# Reading a minibinder's interface, one side chain at a time

The target is a Streptomyces riboflavin biosynthesis pyrimidine reductase, or possibly one domain of it: MRYARLAKGAVTVTAATAVCHTLMTAGYAWAGAKAATGEATIFAGAFEWLVTTAGSWALMPLLLGAGMRAMRERGNTTLMVGGGLLWALLSLSLVDEIDRPDGSMPLPFLVFYVLAGTGLAGAGDRTARSG

The starting design is an 81-residue minibinder: PEEEEEALAALLAELAEDVEEAAAAEDDGDDSMIKAFETHVKDVIKILSHPLLLKKFLKHFFKYVPNGDELYEAVIKILNQ

Predicted structure:
Amino acid sequence: MRYARLAKGAVTVTAATAVCHTLMTAGYAWAGAKAATGEATIFAGAFEWLVTTAGSWALMPLLLGAGMRAMRERGNTTLMVGGGLLWALLSLSLVDEIDRPDGSMPLPFLVFYVLAGTGLAGAGDRTARSG
Amino acid sequence: PEEEEEALAALLAELAEDVEEAAAAEDDGDDSMIKAFETHVKDVIKILSHPLLLKKFLKHFFKYVPNGDELYEAVIKILNQ
Repeated sequence: MRYARLAKGAVTVTAATAVCHTLMTAGYAWAGAKAATGEATIFAGAFEWLVTTAGSWALMPLLLGAGMRAMRERGNTTLMVGGGLLWALLSLSLVDEIDRPDGSMPLPFLVFYVLAGTGLAGAGDRTARSG
Repeated sequence: PEEEEEALAALLAELAEDVEEAAAAEDDGDDSMIKAFETHVKDVIKILSHPLLLKKFLKHFFKYVPNGDELYEAVIKILNQ
């Protein structure tokens, strides 16, 4: 029952979401711009798209773990695993909305992700403290 | 469509089990972040093994490949056999 941990989780998840979502929108714009101007190459834009997607998916669990560690919270495996997989699942499910001109993840899904991630931070606290 | 929904539900159940295992095995060990990341990579592979999600992934990857629409359709036909 640590409301401070939930607050730290909410801050961490919000910041991580902002970073990873911005990375996806900017990276997908980068891939699109590359494809539009570099049509002579076989993988123009495809590499950029793949790096953006893999990078966002890899960065989310790292930001969640590092953010909580920076706020002096421990026991973040549940947050990293759950938050990482939920971000990958959510962003891929909504990729049609993100990977388009001026695309972004709809705000309700971003809010949902932040709320779910904050809950995962609380769940991890219970388990870590009991062990 | 219903087969895909059942497969998605099974994927979600499997991912939920991975989260529960992570919660049960929660520790503060020196390599806990690396282990969490390894579990994350395995879960990403499971996500990309789902036909509907794999199709979305491939659609957007091939969007940037010359003649990508033709290649995407060929790959999807193979996956749907």

The site is mostly helical. Its greasy middle, including the target's W49, W57, V81 and L85, is flanked by charged residues such as R69, D96 and D99. Three binder helices lie against it. Every structure and outcome here comes from prediction, with nothing measured in a lab.

## 1. What does glutamate do at binder position 60?

H60E is predicted to impair binding severely. In helix 3, H60 rests against the target's W49 and V95 and hydrogen-bonds to D96 and D99. Glutamate brings negative charge to those aspartates, a likely source of repulsion, though the variant yields no reliable pose to inspect.

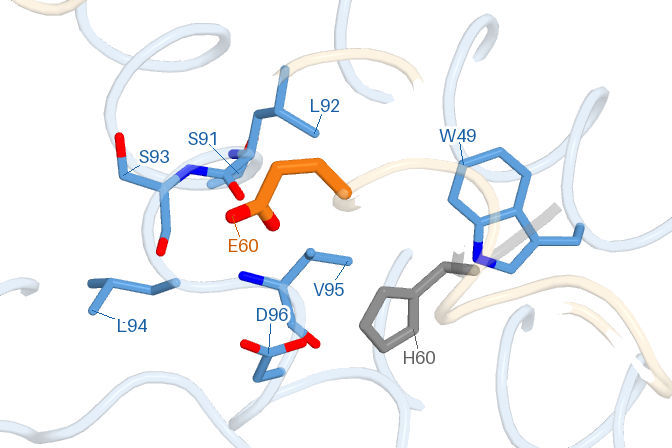
H60E, laid onto the starting pose near the target's W49, V95 and D96, with the old side chain gray, the new one orange and target residues blue. Each close-up shows one of several predicted models, with close polar atoms joined by dashes; a bond that most other predictions lack is treated as absent in the text.

## 2. How does an aromatic ring fare at position 33?

M33F leaves predicted binding about the same. Helix 2's methionine touches the target's G65, R69 and M80, and phenylalanine adds L62 and A66. Helix 1 meanwhile loses contact with V81 and L85, which may offset the extra packing.

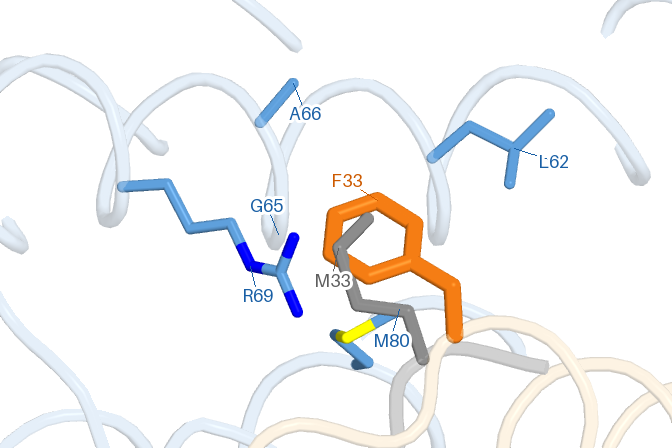
M33F beside the target's L62, G65, A66, R69 and M80.

## 3. What happens when position 37 shrinks?

F37T makes little difference in silico. The ring on helix 2 covers the target's A58, P61 and L62, while threonine has no lasting contact. That patch apparently contributes less than its appearance suggests.

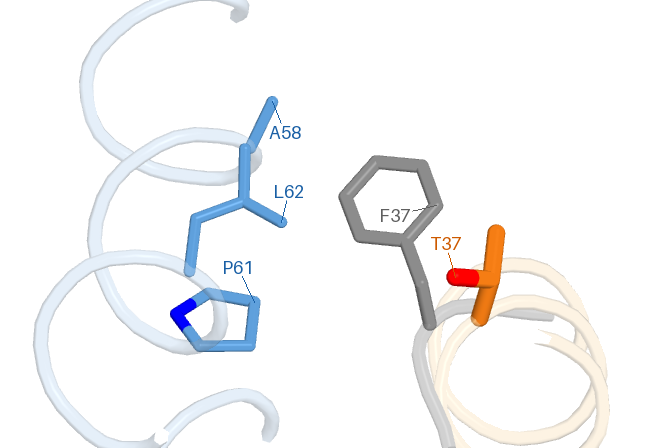
F37T with the target's A58, P61 and L62.

## 4. How does histidine compare with alanine at position 22?

A22H is a poorer predicted binder. Both side chains reach from helix 1 to the target's V81, so the larger, more polar ring finds no new partner. It may sit awkwardly against valine, but the contacts give no clear cause.

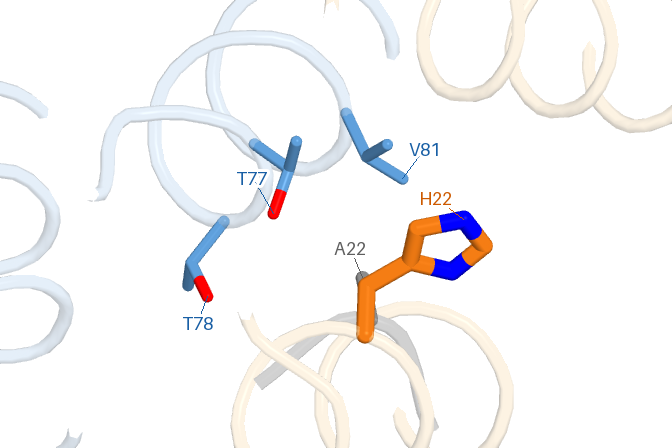
A22H near the target's T77, T78 and V81.

## 5. What does methionine do in the loop after helix 3?

P66M brings a large predicted loss. The binder's proline leans on the target's I42, and with methionine no dependable pose emerges. Since both are hydrophobic, proline's restraint on the loop backbone may be what matters.

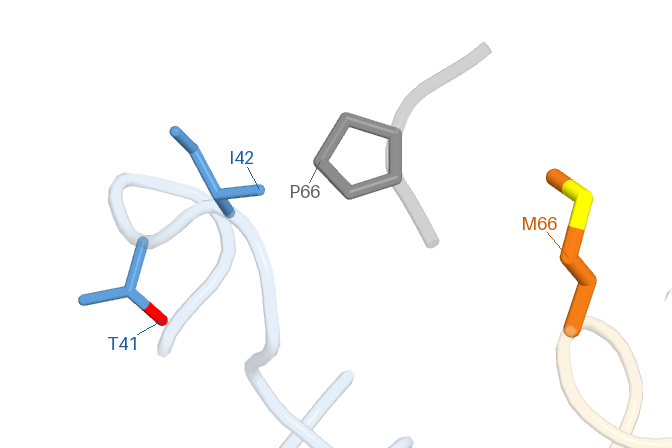
P66M, laid onto the starting pose, beside the target's T41 and I42.

## 6. What follows from a polar residue at position 12?

L12Q underperforms in silico. This helix 1 leucine only grazes the target's L89, and glutamine makes no consistent contact. So faint an interaction hardly explains the result; leucine may also support the binder's own fold.

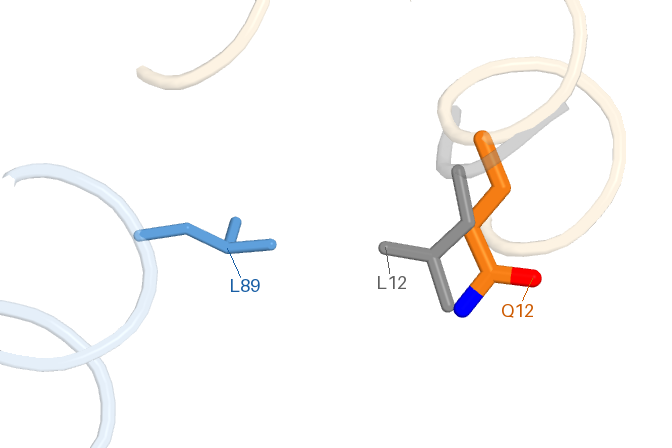
L12Q and the target's L89.

## 7. How does tryptophan fare at position 43?

D43W is predicted to impair binding. On helix 2, aspartate and tryptophan both touch just the target's L85. A greasy ring seems a natural partner for leucine, but helix 1's contacts rearrange, with the binder's V19 leaving L85 for T78. The bulk may disturb neighboring packing.

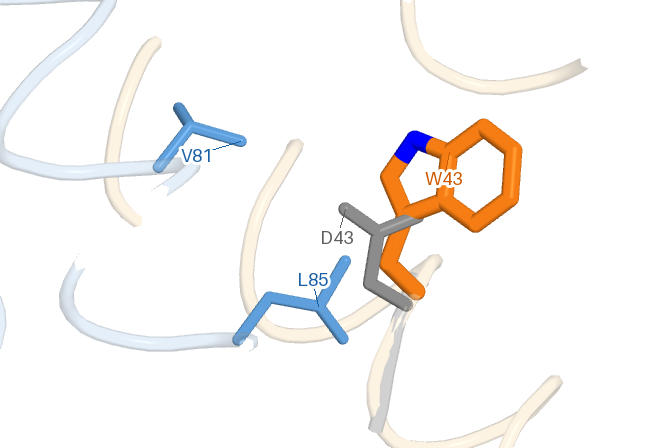
D43W next to the target's V81 and L85.

## 8. What does tyrosine do at position 40?

H40Y is a predicted gain and becomes the current lead. Helix 2's histidine hydrogen-bonds to the target's W57 backbone and touches P61 and G84. Tyrosine keeps all of that and also packs against W57 and L85. Its longer ring plausibly fills this hydrophobic space better while still supplying a hydrogen-bond donor.

Nearby, the binder's V19 trades L85 for T78, V81 and G82, while its A22 and A23 lose their contacts.

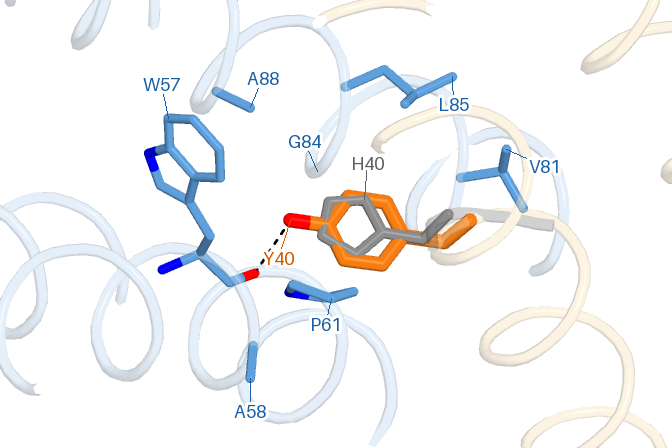
H40Y among the target's W57, P61, G84 and L85.

## 9. How does glutamate at position 60 behave alongside Y40?

H60E underperforms the current lead in silico. This time there is a pose to read: glutamate still touches the target's W49 and V95 but loses histidine's hydrogen bonds to D96 and D99. The binder's K56 and K63 also lose hydrogen bonds to the target backbone, suggesting the disruption spreads along helix 3.

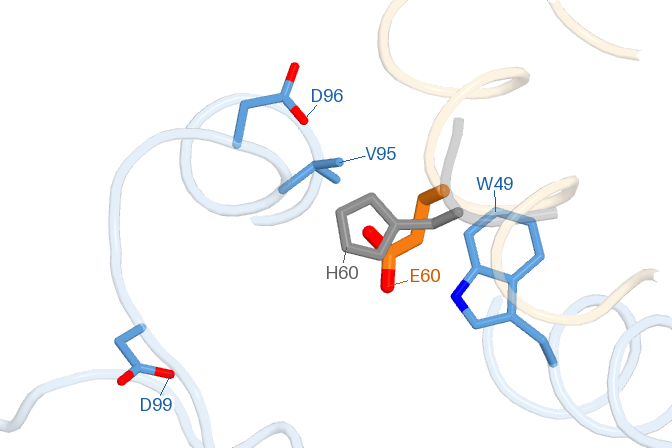
H60E with the target's W49, V95, D96 and D99.

## 10. What about leucine at position 43?

D43L is a poorer predicted binder than the current lead. Leucine touches the target's L85, as aspartate does, but the binder's A36 and T39 slip off T77 and V81. New contacts elsewhere, including a salt bridge from the binder's D27 to the target's R126, evidently do not compensate.

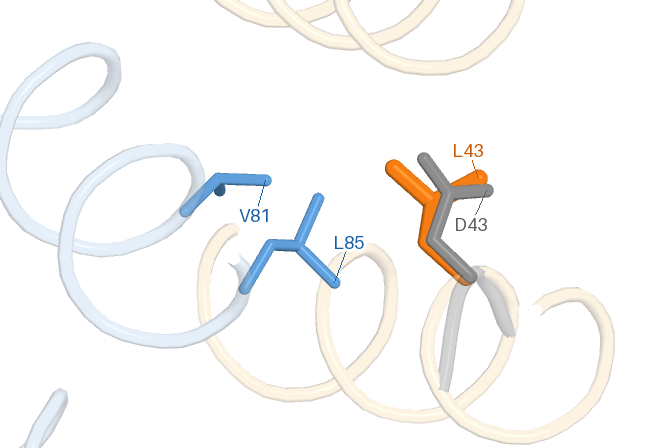
D43L beside the target's V81 and L85.

## 11. Does a longer side chain matter at position 19?

V19L is neutral for predicted binding, so valine stays. Either residue on helix 1 meets the target's T78, V81 and G82. The extra carbon reaches nothing new, and this spot seems to accept both.

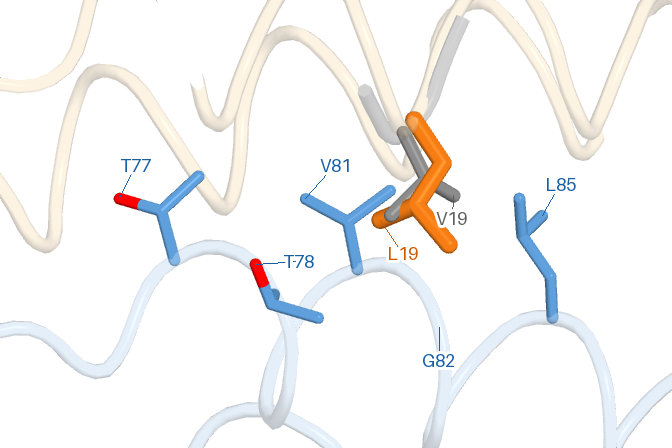
V19L against the target's T78, V81 and G82.

## 12. What does a hydroxyl do at position 61?

F61Y performs about as well as the current lead in silico and is not kept. Both rings extend from helix 3 to the target's A46, W49 and L50. The hydroxyl finds no hydrogen-bond partner on the target, so the shared ring probably does the work.

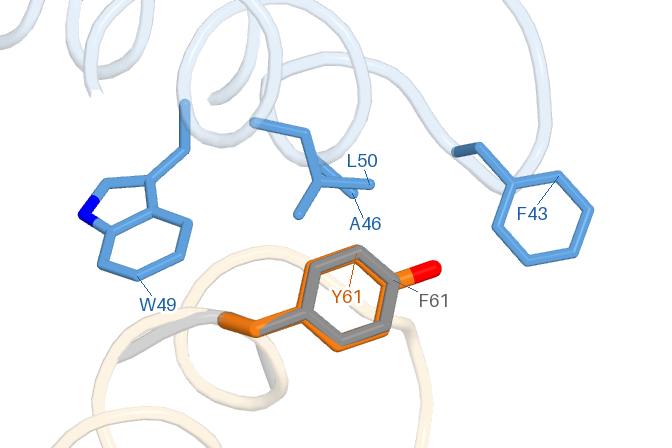
F61Y near the target's A46, W49 and L50.

## 13. How does a positive charge fare at position 60?

H60K is predicted to impair binding. Lysine looks like a match for the target's D96 and D99, yet it loses histidine's hydrogen bonds to them and keeps only W49 and V95. The binder's K56 also loses its salt bridge to D96. With both charges faring poorly, histidine's shape and hydrogen-bond geometry are the likelier requirement.

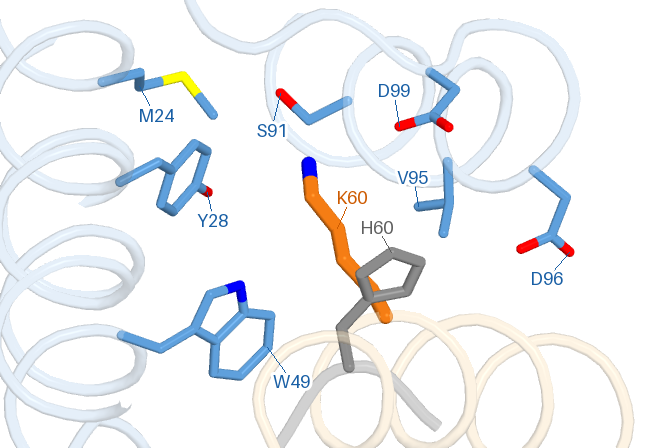
H60K with the target's W49, V95, D96 and D99.

## 14. What does proline do near the binder's N-terminus?

E2P outperforms in silico and joins H40Y in the current lead. Neither residue at this position holds a contact with the target, so the interface offers no explanation. Proline is often comfortable in a helix's first turn and might steady the start of helix 1.

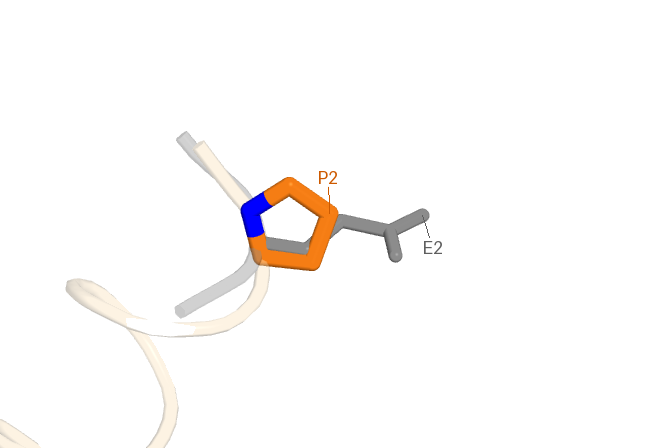
E2P, with no target residue close enough to draw.

## 15. How does glutamate at position 60 behave on H40Y + E2P?

H60E gives a predicted loss here too. Glutamate again retains the target's W49 and V95 without histidine's bonds to D96 and D99, and the binder's K63 loses its hydrogen bond to the D99 backbone. The repetition supports a local mismatch.

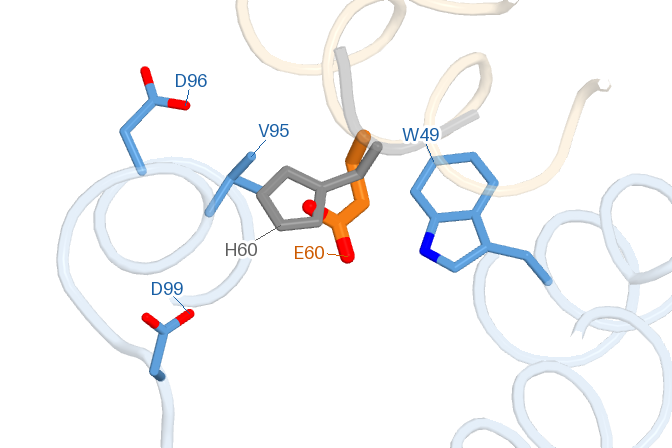
H60E near the target's W49, V95, D96 and D99.

## 16. And leucine at position 43 on this background?

D43L again underperforms in silico. The contact with the target's L85 persists, while the binder's K59 loses its salt bridge to D96. The side effects differ between variants, leaving the cause uncertain, but neither hydrophobic replacement finds a partner that aspartate lacks.

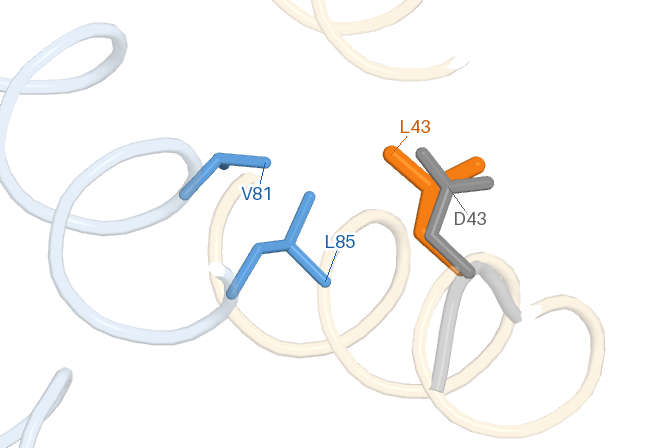
D43L alongside the target's V81 and L85.

## 17. How does leucine compare with tyrosine at position 64?

Y64L is predicted to impair binding. Helix 3's tyrosine spans the target's A31, A35, G45, A46 and W49 and hydrogen-bonds to D99. Leucine keeps only A35, G45 and W49. Losing both the broad ring and its hydroxyl probably explains the decline, though this change cannot separate the two.

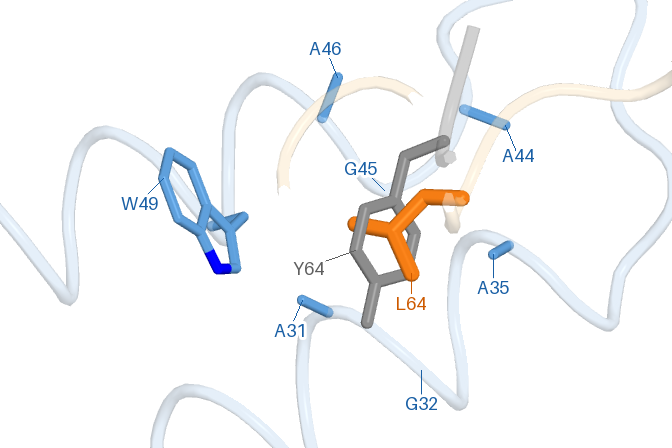
Y64L among the target's A31, A35, G45, A46 and W49.

## Where the design ends up

The best design is H40Y + E2P, a far better predicted binder than the start, with a confidently modelled interface: PPEEEEALAALLAELAEDVEEAAAAEDDGDDSMIKAFETYVKDVIKILSHPLLLKKFLKHFFKYVPNGDELYEAVIKILNQ

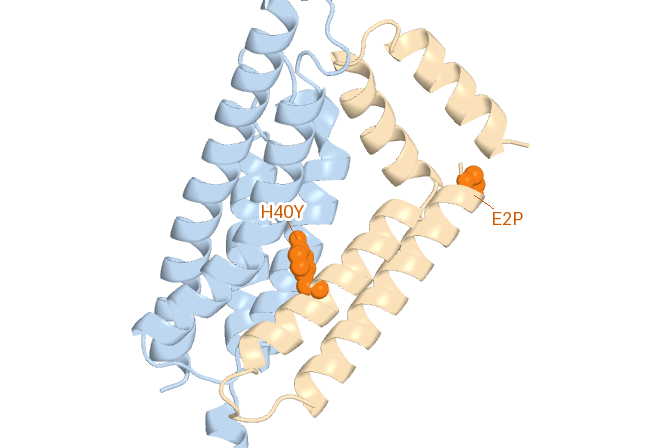
The final complex, with the target pale blue, the binder pale orange and the changed side chains as orange spheres.

## What this target wants from a binder

The predictions favor rings that combine packing with hydrogen bonding. On the binder, that means tyrosine at 40 for the target's W57 and L85, histidine at 60 for W49, D96 and D99, and tyrosine at 64 for W49 and D99. Around them, the binder's F57 and F61 supply hydrophobic packing, while K56, K59 and K63 pair with the target's aspartates. Of those supporting positions, only 61 is tested, and it accepts tyrosine.

They also favor proline at binder positions 2 and 66, leucine at 12, alanine at 22 and aspartate at 43, for reasons the contacts leave open. Positions 19, 33 and 37 tolerate the replacements tried.

The changes to avoid, on this computed evidence, are glutamate or lysine at 60, leucine at 64, methionine at 66, polar replacements at 12 or 22, and greasy bulk at 43.